The target was glutaredoxin 2 from Zetaproteobacteria, or possibly one domain of it. The designs were antibody Fvs directed at a largely helical patch bordered by loops and a strand. No binding was measured: the structures were computed, and every outcome was inferred from them.

Target sequence: MSTTTPLLPHIQMMSRRDCCLCDDAGAVITAAAEQGWCTWESINVEQDKGLLLRYGMDVPVLVSEGEVLFKHRVTAEQLESALLEIADRGREAA

Starting design: VH: EVQLVESGGGLVQPGRSLRLSCAASGFTFSNYYMHWVRQAPGKGLEWVSGISDEGDYIGYADSVKGRFTISRDNAKNSLYLQMNSLRAEDTALYYCAKNDFSIENPGMGIDVWGQGTMVTVSS VL: DIQMTQSPSSVSASVGDRVTITCRATQGISYFLAWYQQKPGKAPKLLIYAADDLQSGVPSRFSGSGSGTDFTLTISSLQPEDFATYYCQQQYNFPWTFGGGTKVEIK

Folding the sequences together gives this model.
């Protein structure tokens, strides 16, 4: 099997205030992060007009390495599958 | 050329139903949020309903919630509004409207409007 | 729900005048505001999106400003084709809402 430690995926969640869907998605990502599957951060698009124009209607938008993974909603199963795929790519690249 | 063409309006009695359709052309319909906006004669604009590009996020004005259903068929480039339990206050010109927001072309605001289809609810 | 209070309800002005229209939201909406122009018998036309971004093809005499709760549409030098009704609209939360409109008339 791989002799190197897999690179841990990092999720950027594009979000805004007063966003129930953002809260729901954040809970899913938090659970995955607590199990060691990823790191993550929340980015408030209201503070950058470029991000607001790009993502503001679709928040929450989950992004990893510039790639949009999900928008609006995500389940734990969907996120786990995406994180596994990212981790596999990191092992092959290493 | 981007075009939105509404149909299905008409004169109906209160309590009856109508189904509005909007045929879209000239753009990749499945990439964009779509909306219905209405305007009663001599009155201002009122947002009725909106639907996301994939149909997974939908909203309604309080005045129509529970009576109206928005839907889309991306294979047919079509937007729909099923209007049940119609009331006199639903009388208006109904516009199909495209939001200028997509992952491919970021933007905001309703940039394309149809010419509208008239719905008259009267006994 | 977010209400949009637009003022004035009408303005009488001459060609060349500076016209200012205001719109106030009942809560913060960031830059999620659009301005539309509507002429009698026509569909609305988008002028300004994201509070202060000018839509393609709209003359530079139109400008928008503001963020949060207070927004302004300005026509720097009114032209004959600018006599119309103007609406603001918030796109921060469903249900989306329009202001009540401002009719700009020839003096």
């Amino acid at each position: 099997m791989s002799t190197t430690t897999p690179l841990l995926p990092h999720i950027q969640m594009m979000s805004r205030r007063d966003c129930c869907l953002c809260d729901d998605a954040g809970a899913v990502i938090t659970a995955a992060a607590e199990q060691g599957w990823c790191t993550w951060e929340s980015i408030n698009v209201e503070q950058d007009k470029g991000l607001l124009l790009r993502y503001g209607m679709d928040v929450p938008v989950l992004v990893s390495e510039g790639e949009v993974l999900f928008k609006h909603r995500v389940t734990a199963e969907q996120l786990e599958s995406a994180l596994l795929e990212i981790a596999d790519r990191g092992r092959e690249a290493a | 050329e981007v075009q939105l063409v509404e149909s299905g309006g008409g004169l109906v009695q209160p309590g009856r139903s109508l189904r509005l359709s909007c045929a879209a052309s000239g753009f990749t319909f499945s990439n964009y949020y779509m909306h219905w906006v209405r305007q009663a004669p001599g009155k201002g604009l009122e947002w009725v309903s909106g639907i996301s590009d994939e149909g997974d996020y939908i909203g309604y004005a309080d005045s129509v919630k529970g009576r109206f259903t928005i839907s889309r068929d991306n294979a047919k480039n079509s937007l729909y509004l099923q209007m049940n339990s119609l009331r006199a206050e639903d009388t208006a010109l109904y516009y199909c409207a495209k939001n200028d927001f997509s992952i491919e072309n970021p933007g905001m605001g309703i940039d394309v409007w149809g010419q509208g289809t008239m719905v008259t609810v009267s006994s | 729900d977010i209400q949009m209070t637009q003022s004035p309800s009408s303005v009488s002005a001459s060609v060349g005048d500076r016209v200012t229209i205001t719109c106030r939201a009942t809560q913060g909406i960031s830059y999620f505001l659009a301005w539309y122009q509507q002429k009698p018998g026509k569909a609305p036309k988008l002028l300004i999106y994201a509070a202060d971004d000018l839509q393609s093809g709209v003359p530079s005499r139109f400008s928008g400003s503001g963020s949060g709760t207070d927004f302004t549409l300005t026509i720097s030098s009114l032209q004959p084709e600018d006599f119309a009704t103007y609406y603001c609209q918030q796109q921060y939360n469903f249900p989306w809402t329009f202001g009540g409109g401002t009719k700009v008339e020839i003096k």

Numbering ran sequentially along each chain rather than by an antibody scheme. The site comprised the target's helical L21, E46, K49 and L52 through D58, its strand residue K71, and its loop residues R16, R17, D18, H72 and R73. Each mutant was made from the working design, the best so far, and compared with it.

Light Y31→M replaced a CDR-L1 tyrosine that lay against target K49 and L52. The substitution was predicted to improve binding and was kept. Methionine touched only K49. Its flexible chain may have suited the hydrocarbon stem of the lysine better than a rigid ring, though the contacts alone did not explain the gain.

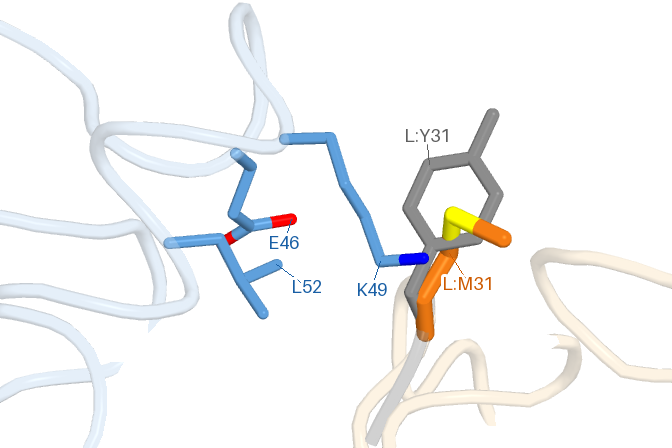
Light Y31→M beside target E46, K49 and L52, with the old side chain gray, the new one orange and the target's residues blue. Throughout, dashed lines are the polar contacts of just the one model drawn; only those that persist from model to model count as bonds in the text.

In CDR-L3, light Y92→R exchanged a tyrosine that rested on target R16 and D18 and hydrogen-bonded to D18, E46 and the R17 backbone, with a further bond from its own backbone to R16. Superior by the score, this mutant became the working design. Arginine kept the bonds to R16 and R17 and formed a salt bridge with E46, while light F32 also settled against E46. The new charge pair probably outweighed the cost of a positive group near R16.

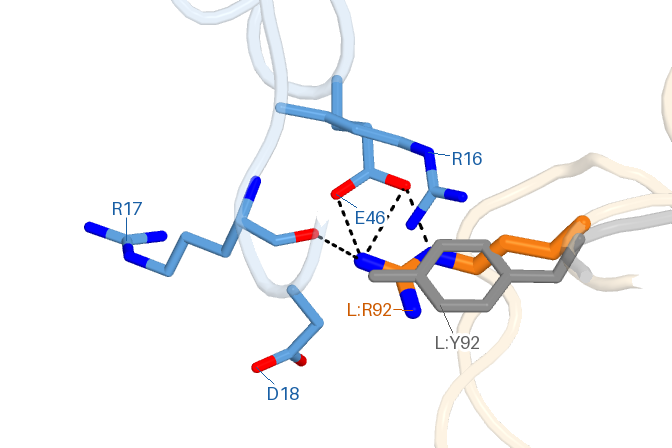
Light Y92→R with target R16, R17, D18 and E46.

Heavy I103→N + light F32→N altered a CDR-H3 isoleucine that grazed target D58 and a CDR-L1 phenylalanine that covered E46, L52, G56 and M57. The pair was predicted to improve binding, and both were carried forward. Light N32 hydrogen-bonded to E46 and still touched L52, whereas heavy N103 only brushed D58 and K71. Light R92 gained a salt bridge to D18, and heavy G107 a backbone-to-backbone hydrogen bond with target L53. Polar amides plausibly suited these charged surroundings, but neither substitution could be credited alone.

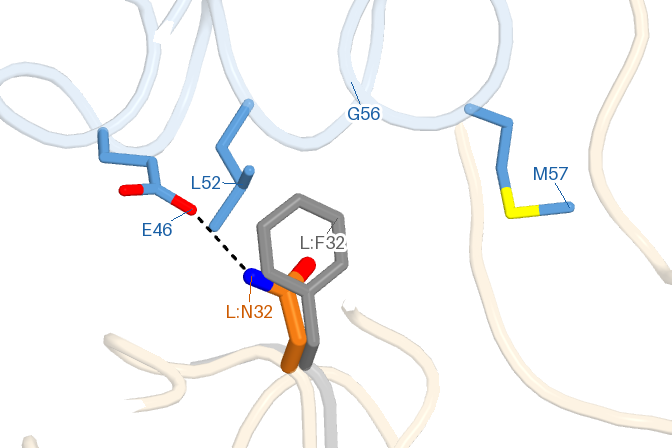
Light F32→N with target E46, L52, G56 and M57.

Heavy Y33→H + S52→N involved CDR-H1 and CDR-H2. The tyrosine lay on target M57 and hydrogen-bonded to its backbone, D58 and H72; the serine scarcely reached H72. Predicted binding was about unchanged, and the working design stood. Histidine retained the M57 packing and the D58 bond, while asparagine bonded to H72, although the heavy G107 backbone bond was lost. The two residues may have shared out much of the tyrosine's job.

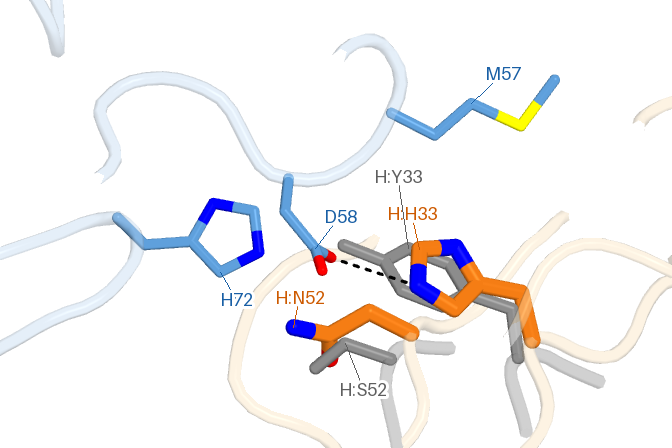
Heavy Y33→H + S52→N with target M57, D58 and H72.

Heavy S52→L put a larger, nonpolar residue in place of that same serine at the edge of target H72. It was inferior by the score and was dropped. Leucine packed against H72, but heavy Y57 lost its contact there, and heavy Y33 and G107 lost their bonds to the target backbone. The branched side chain probably crowded its neighbours.

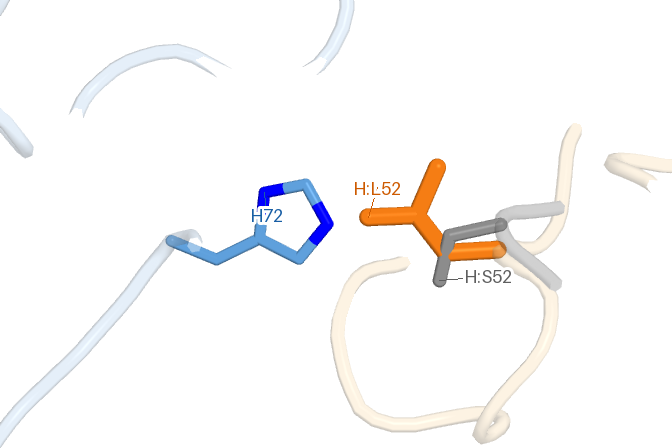
Heavy S52→L next to target H72.

Heavy D53→P removed a CDR-H2 aspartate that formed a salt bridge with target K71. The score stayed roughly level, so the aspartate remained. Proline made no lasting contact, but heavy N103 picked up a hydrogen bond to K71, which may have offset the lost bridge.

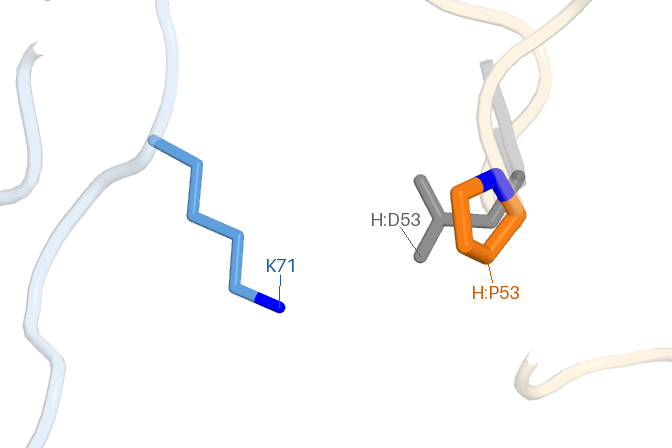
Heavy D53→P near target K71.

Heavy Y33→M returned to the tyrosine that engaged target M57, D58 and H72. This substitution was predicted to impair binding and was not kept. Methionine only skimmed M57, and both the heavy G107 backbone bond and the heavy Y57 contact with H72 disappeared. A side chain with neither ring nor polar tip apparently could not replace the tyrosine's hydrogen bonds.

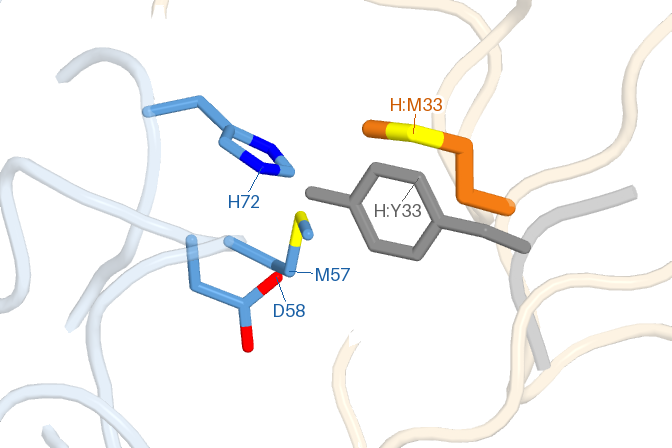
Heavy Y33→M with target M57, D58 and H72.

Light Y49→L changed a framework tyrosine that sat against target L53. The mutant was far inferior by the score, and the tyrosine stayed. Leucine hardly reached L53, and the backbone of adjacent light A50 lost its hydrogen bond to target K49. The long, flat ring seemed to cover the target's leucine and support its own neighbour in a way that hydrophobicity alone could not.

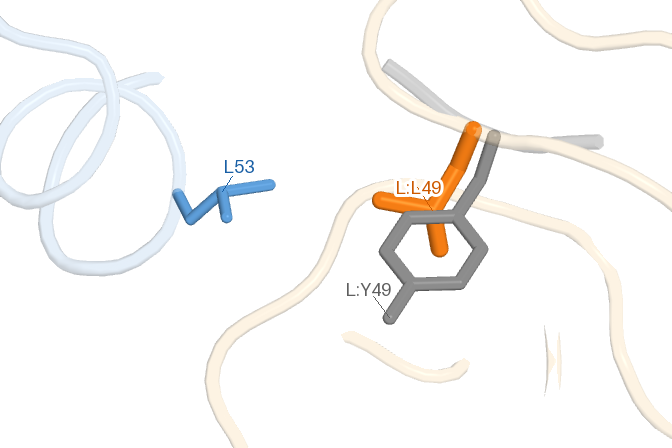
Light Y49→L beside target L53.

Heavy N103→R + light S30→P replaced an asparagine on the fringe of target D58 and K71 and a CDR-L1 serine resting on E46. With no clear change in predicted binding, neither was adopted. Arginine found no steady partner. Proline still lay on E46, but light N32 lost its hydrogen bond to that glutamate and light R92 its packing there. These contacts did not explain why the result was level.

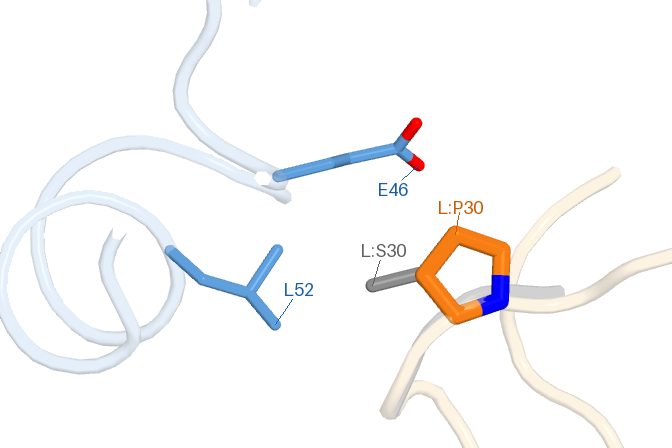
Light S30→P with target E46 and L52.

Heavy F101→L + P106→T both fell in CDR-H3, where the phenylalanine spanned target R54, Y55, M57 and D58 and the proline leaned on L53. Together they were predicted to impair binding and were discarded. Neither new residue held a contact, and the heavy G107 backbone bond went too. The loop probably needed the broad ring, the proline's stiffness, or both.

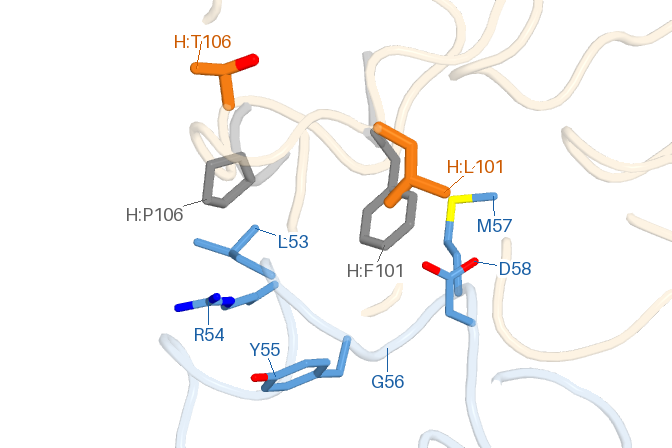
Heavy F101→L + P106→T along target L53 through D58.

Also in CDR-H3, heavy N99→D gave a negative charge to a residue that only just met target M57. This mutant was superior by the score and took over as the working design. Aspartate packed against M57, and heavy F101 extended its contact to target L53. No salt bridge to the target appeared, so the benefit may have come from a better-seated loop.

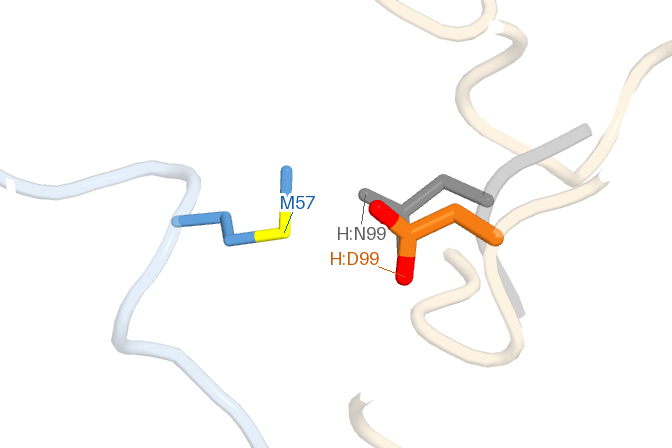
Heavy N99→D beside target M57.

Heavy Y33→D placed an acid where the tyrosine had lain on target M57 and bonded to its backbone, D58 and H72. It was predicted to impair binding severely and was set aside. The short aspartate lost those interactions and sat close to the like charge of D58, while heavy D99 and G107 lost their holds on M57 and L53. Repulsion on top of the missing ring and bonds would explain a steeper fall than with methionine.

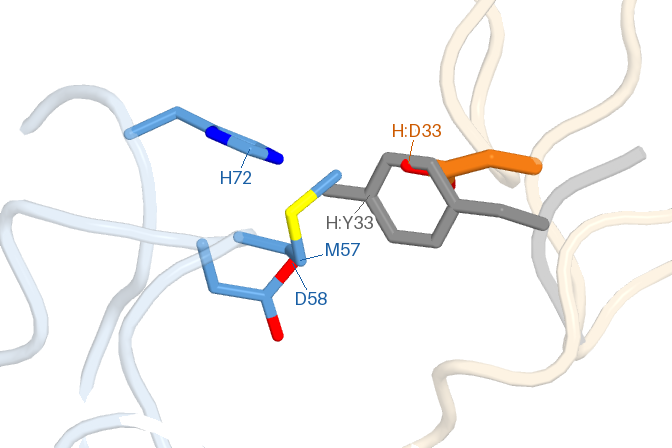
Heavy Y33→D with target M57, D58 and H72.

Light F94→P replaced a CDR-L3 phenylalanine that had no steady contact with the target. The result was far inferior by the score and was not retained. The complex could no longer be modelled in a reliable arrangement, so contacts offered no explanation. Proline may have distorted the loop carrying light R92, N93 and W96, or the ring may have supported the antibody's own structure.

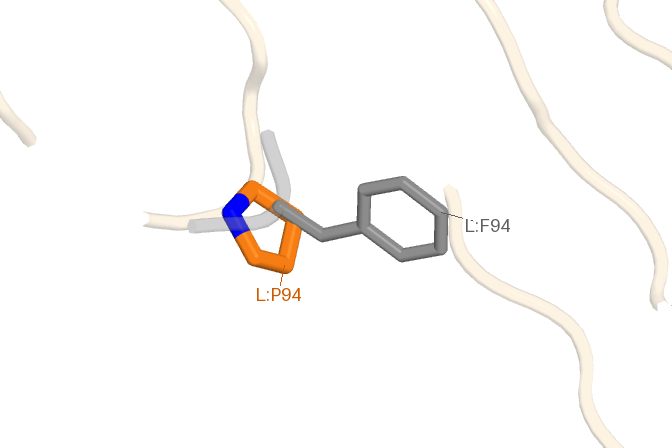
Light F94→P, overlaid on the earlier design's pose, with no target residue near enough to draw.

Heavy N31→S changed a CDR-H1 asparagine that likewise stood clear of the target. Predicted binding hardly moved, and the working design was left alone. Serine made no lasting contact either, consistent with a position outside the interface.

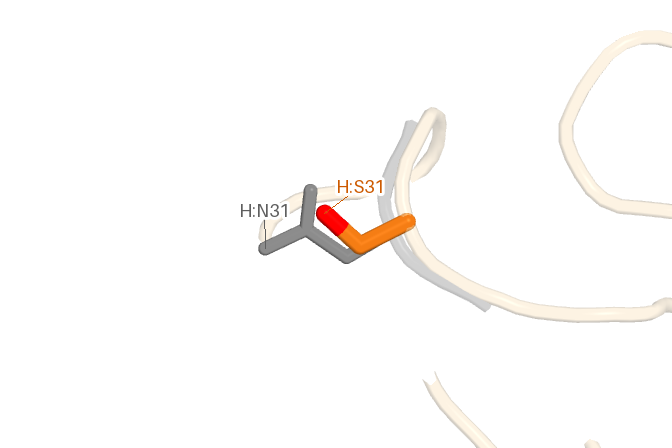
Heavy N31→S, with no target residue within drawing range.

Heavy D53→S revisited the aspartate that paired with target K71 while lying near the like-charged D58. The substitution was predicted to impair binding greatly and was dropped. Serine held no contact, the antibody shifted on the target, and heavy Y33 lost its bond to H72. Because proline had been tolerated here, albeit before heavy N99→D, the lost salt bridge was unlikely to be the whole cause. Aspartate and proline may each have steadied the loop in a way that serine did not.

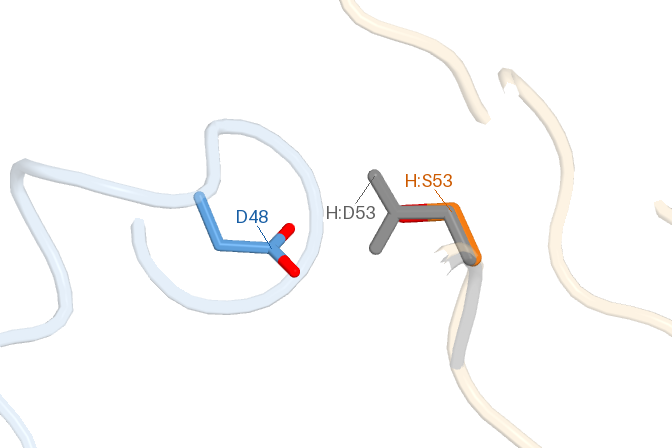
Heavy D53→S with target D48, the old binder overlaid on the new pose.

The best design overall carried heavy N99→D + I103→N and light Y31→M + F32→N + Y92→R. It was far superior to the start by the score, and its interface was predicted with confidence.

Final design: VH: EVQLVESGGGLVQPGRSLRLSCAASGFTFSNYYMHWVRQAPGKGLEWVSGISDEGDYIGYADSVKGRFTISRDNAKNSLYLQMNSLRAEDTALYYCAKDDFSNENPGMGIDVWGQGTMVTVSS VL: DIQMTQSPSSVSASVGDRVTITCRATQGISMNLAWYQQKPGKAPKLLIYAADDLQSGVPSRFSGSGSGTDFTLTISSLQPEDFATYYCQQQRNFPWTFGGGTKVEIK

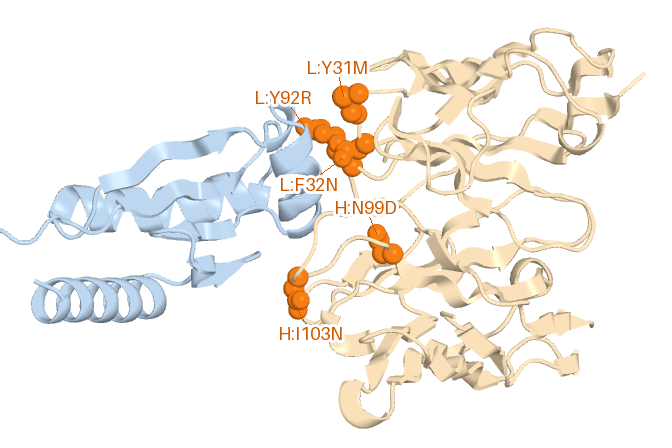
The final complex, with the target pale blue, the binder pale orange and the side chains that differ from the start as orange spheres.

For this target, the predictions favored aromatic cover over its L53 to D58 stretch: light Y49 on L53, heavy F101 across the stretch alongside P106, and at heavy 33 a ring able to hydrogen-bond to D58, with tyrosine also reaching H72 and the M57 backbone. Aspartate at heavy 99 was preferred to asparagine beside target M57. Around target E46 they favored positive or polar partners, namely light R92 and, as part of a pair with heavy N103, light N32. Target K49 was met by light M31 and by salt bridges from light D52 and D53, although those acids were never varied. The predictions argued against an acid or a plain nonpolar chain at heavy 33, leucine at light 49 or heavy 52, serine at heavy 53, and proline at light 94, even though that position made no steady contact with the target.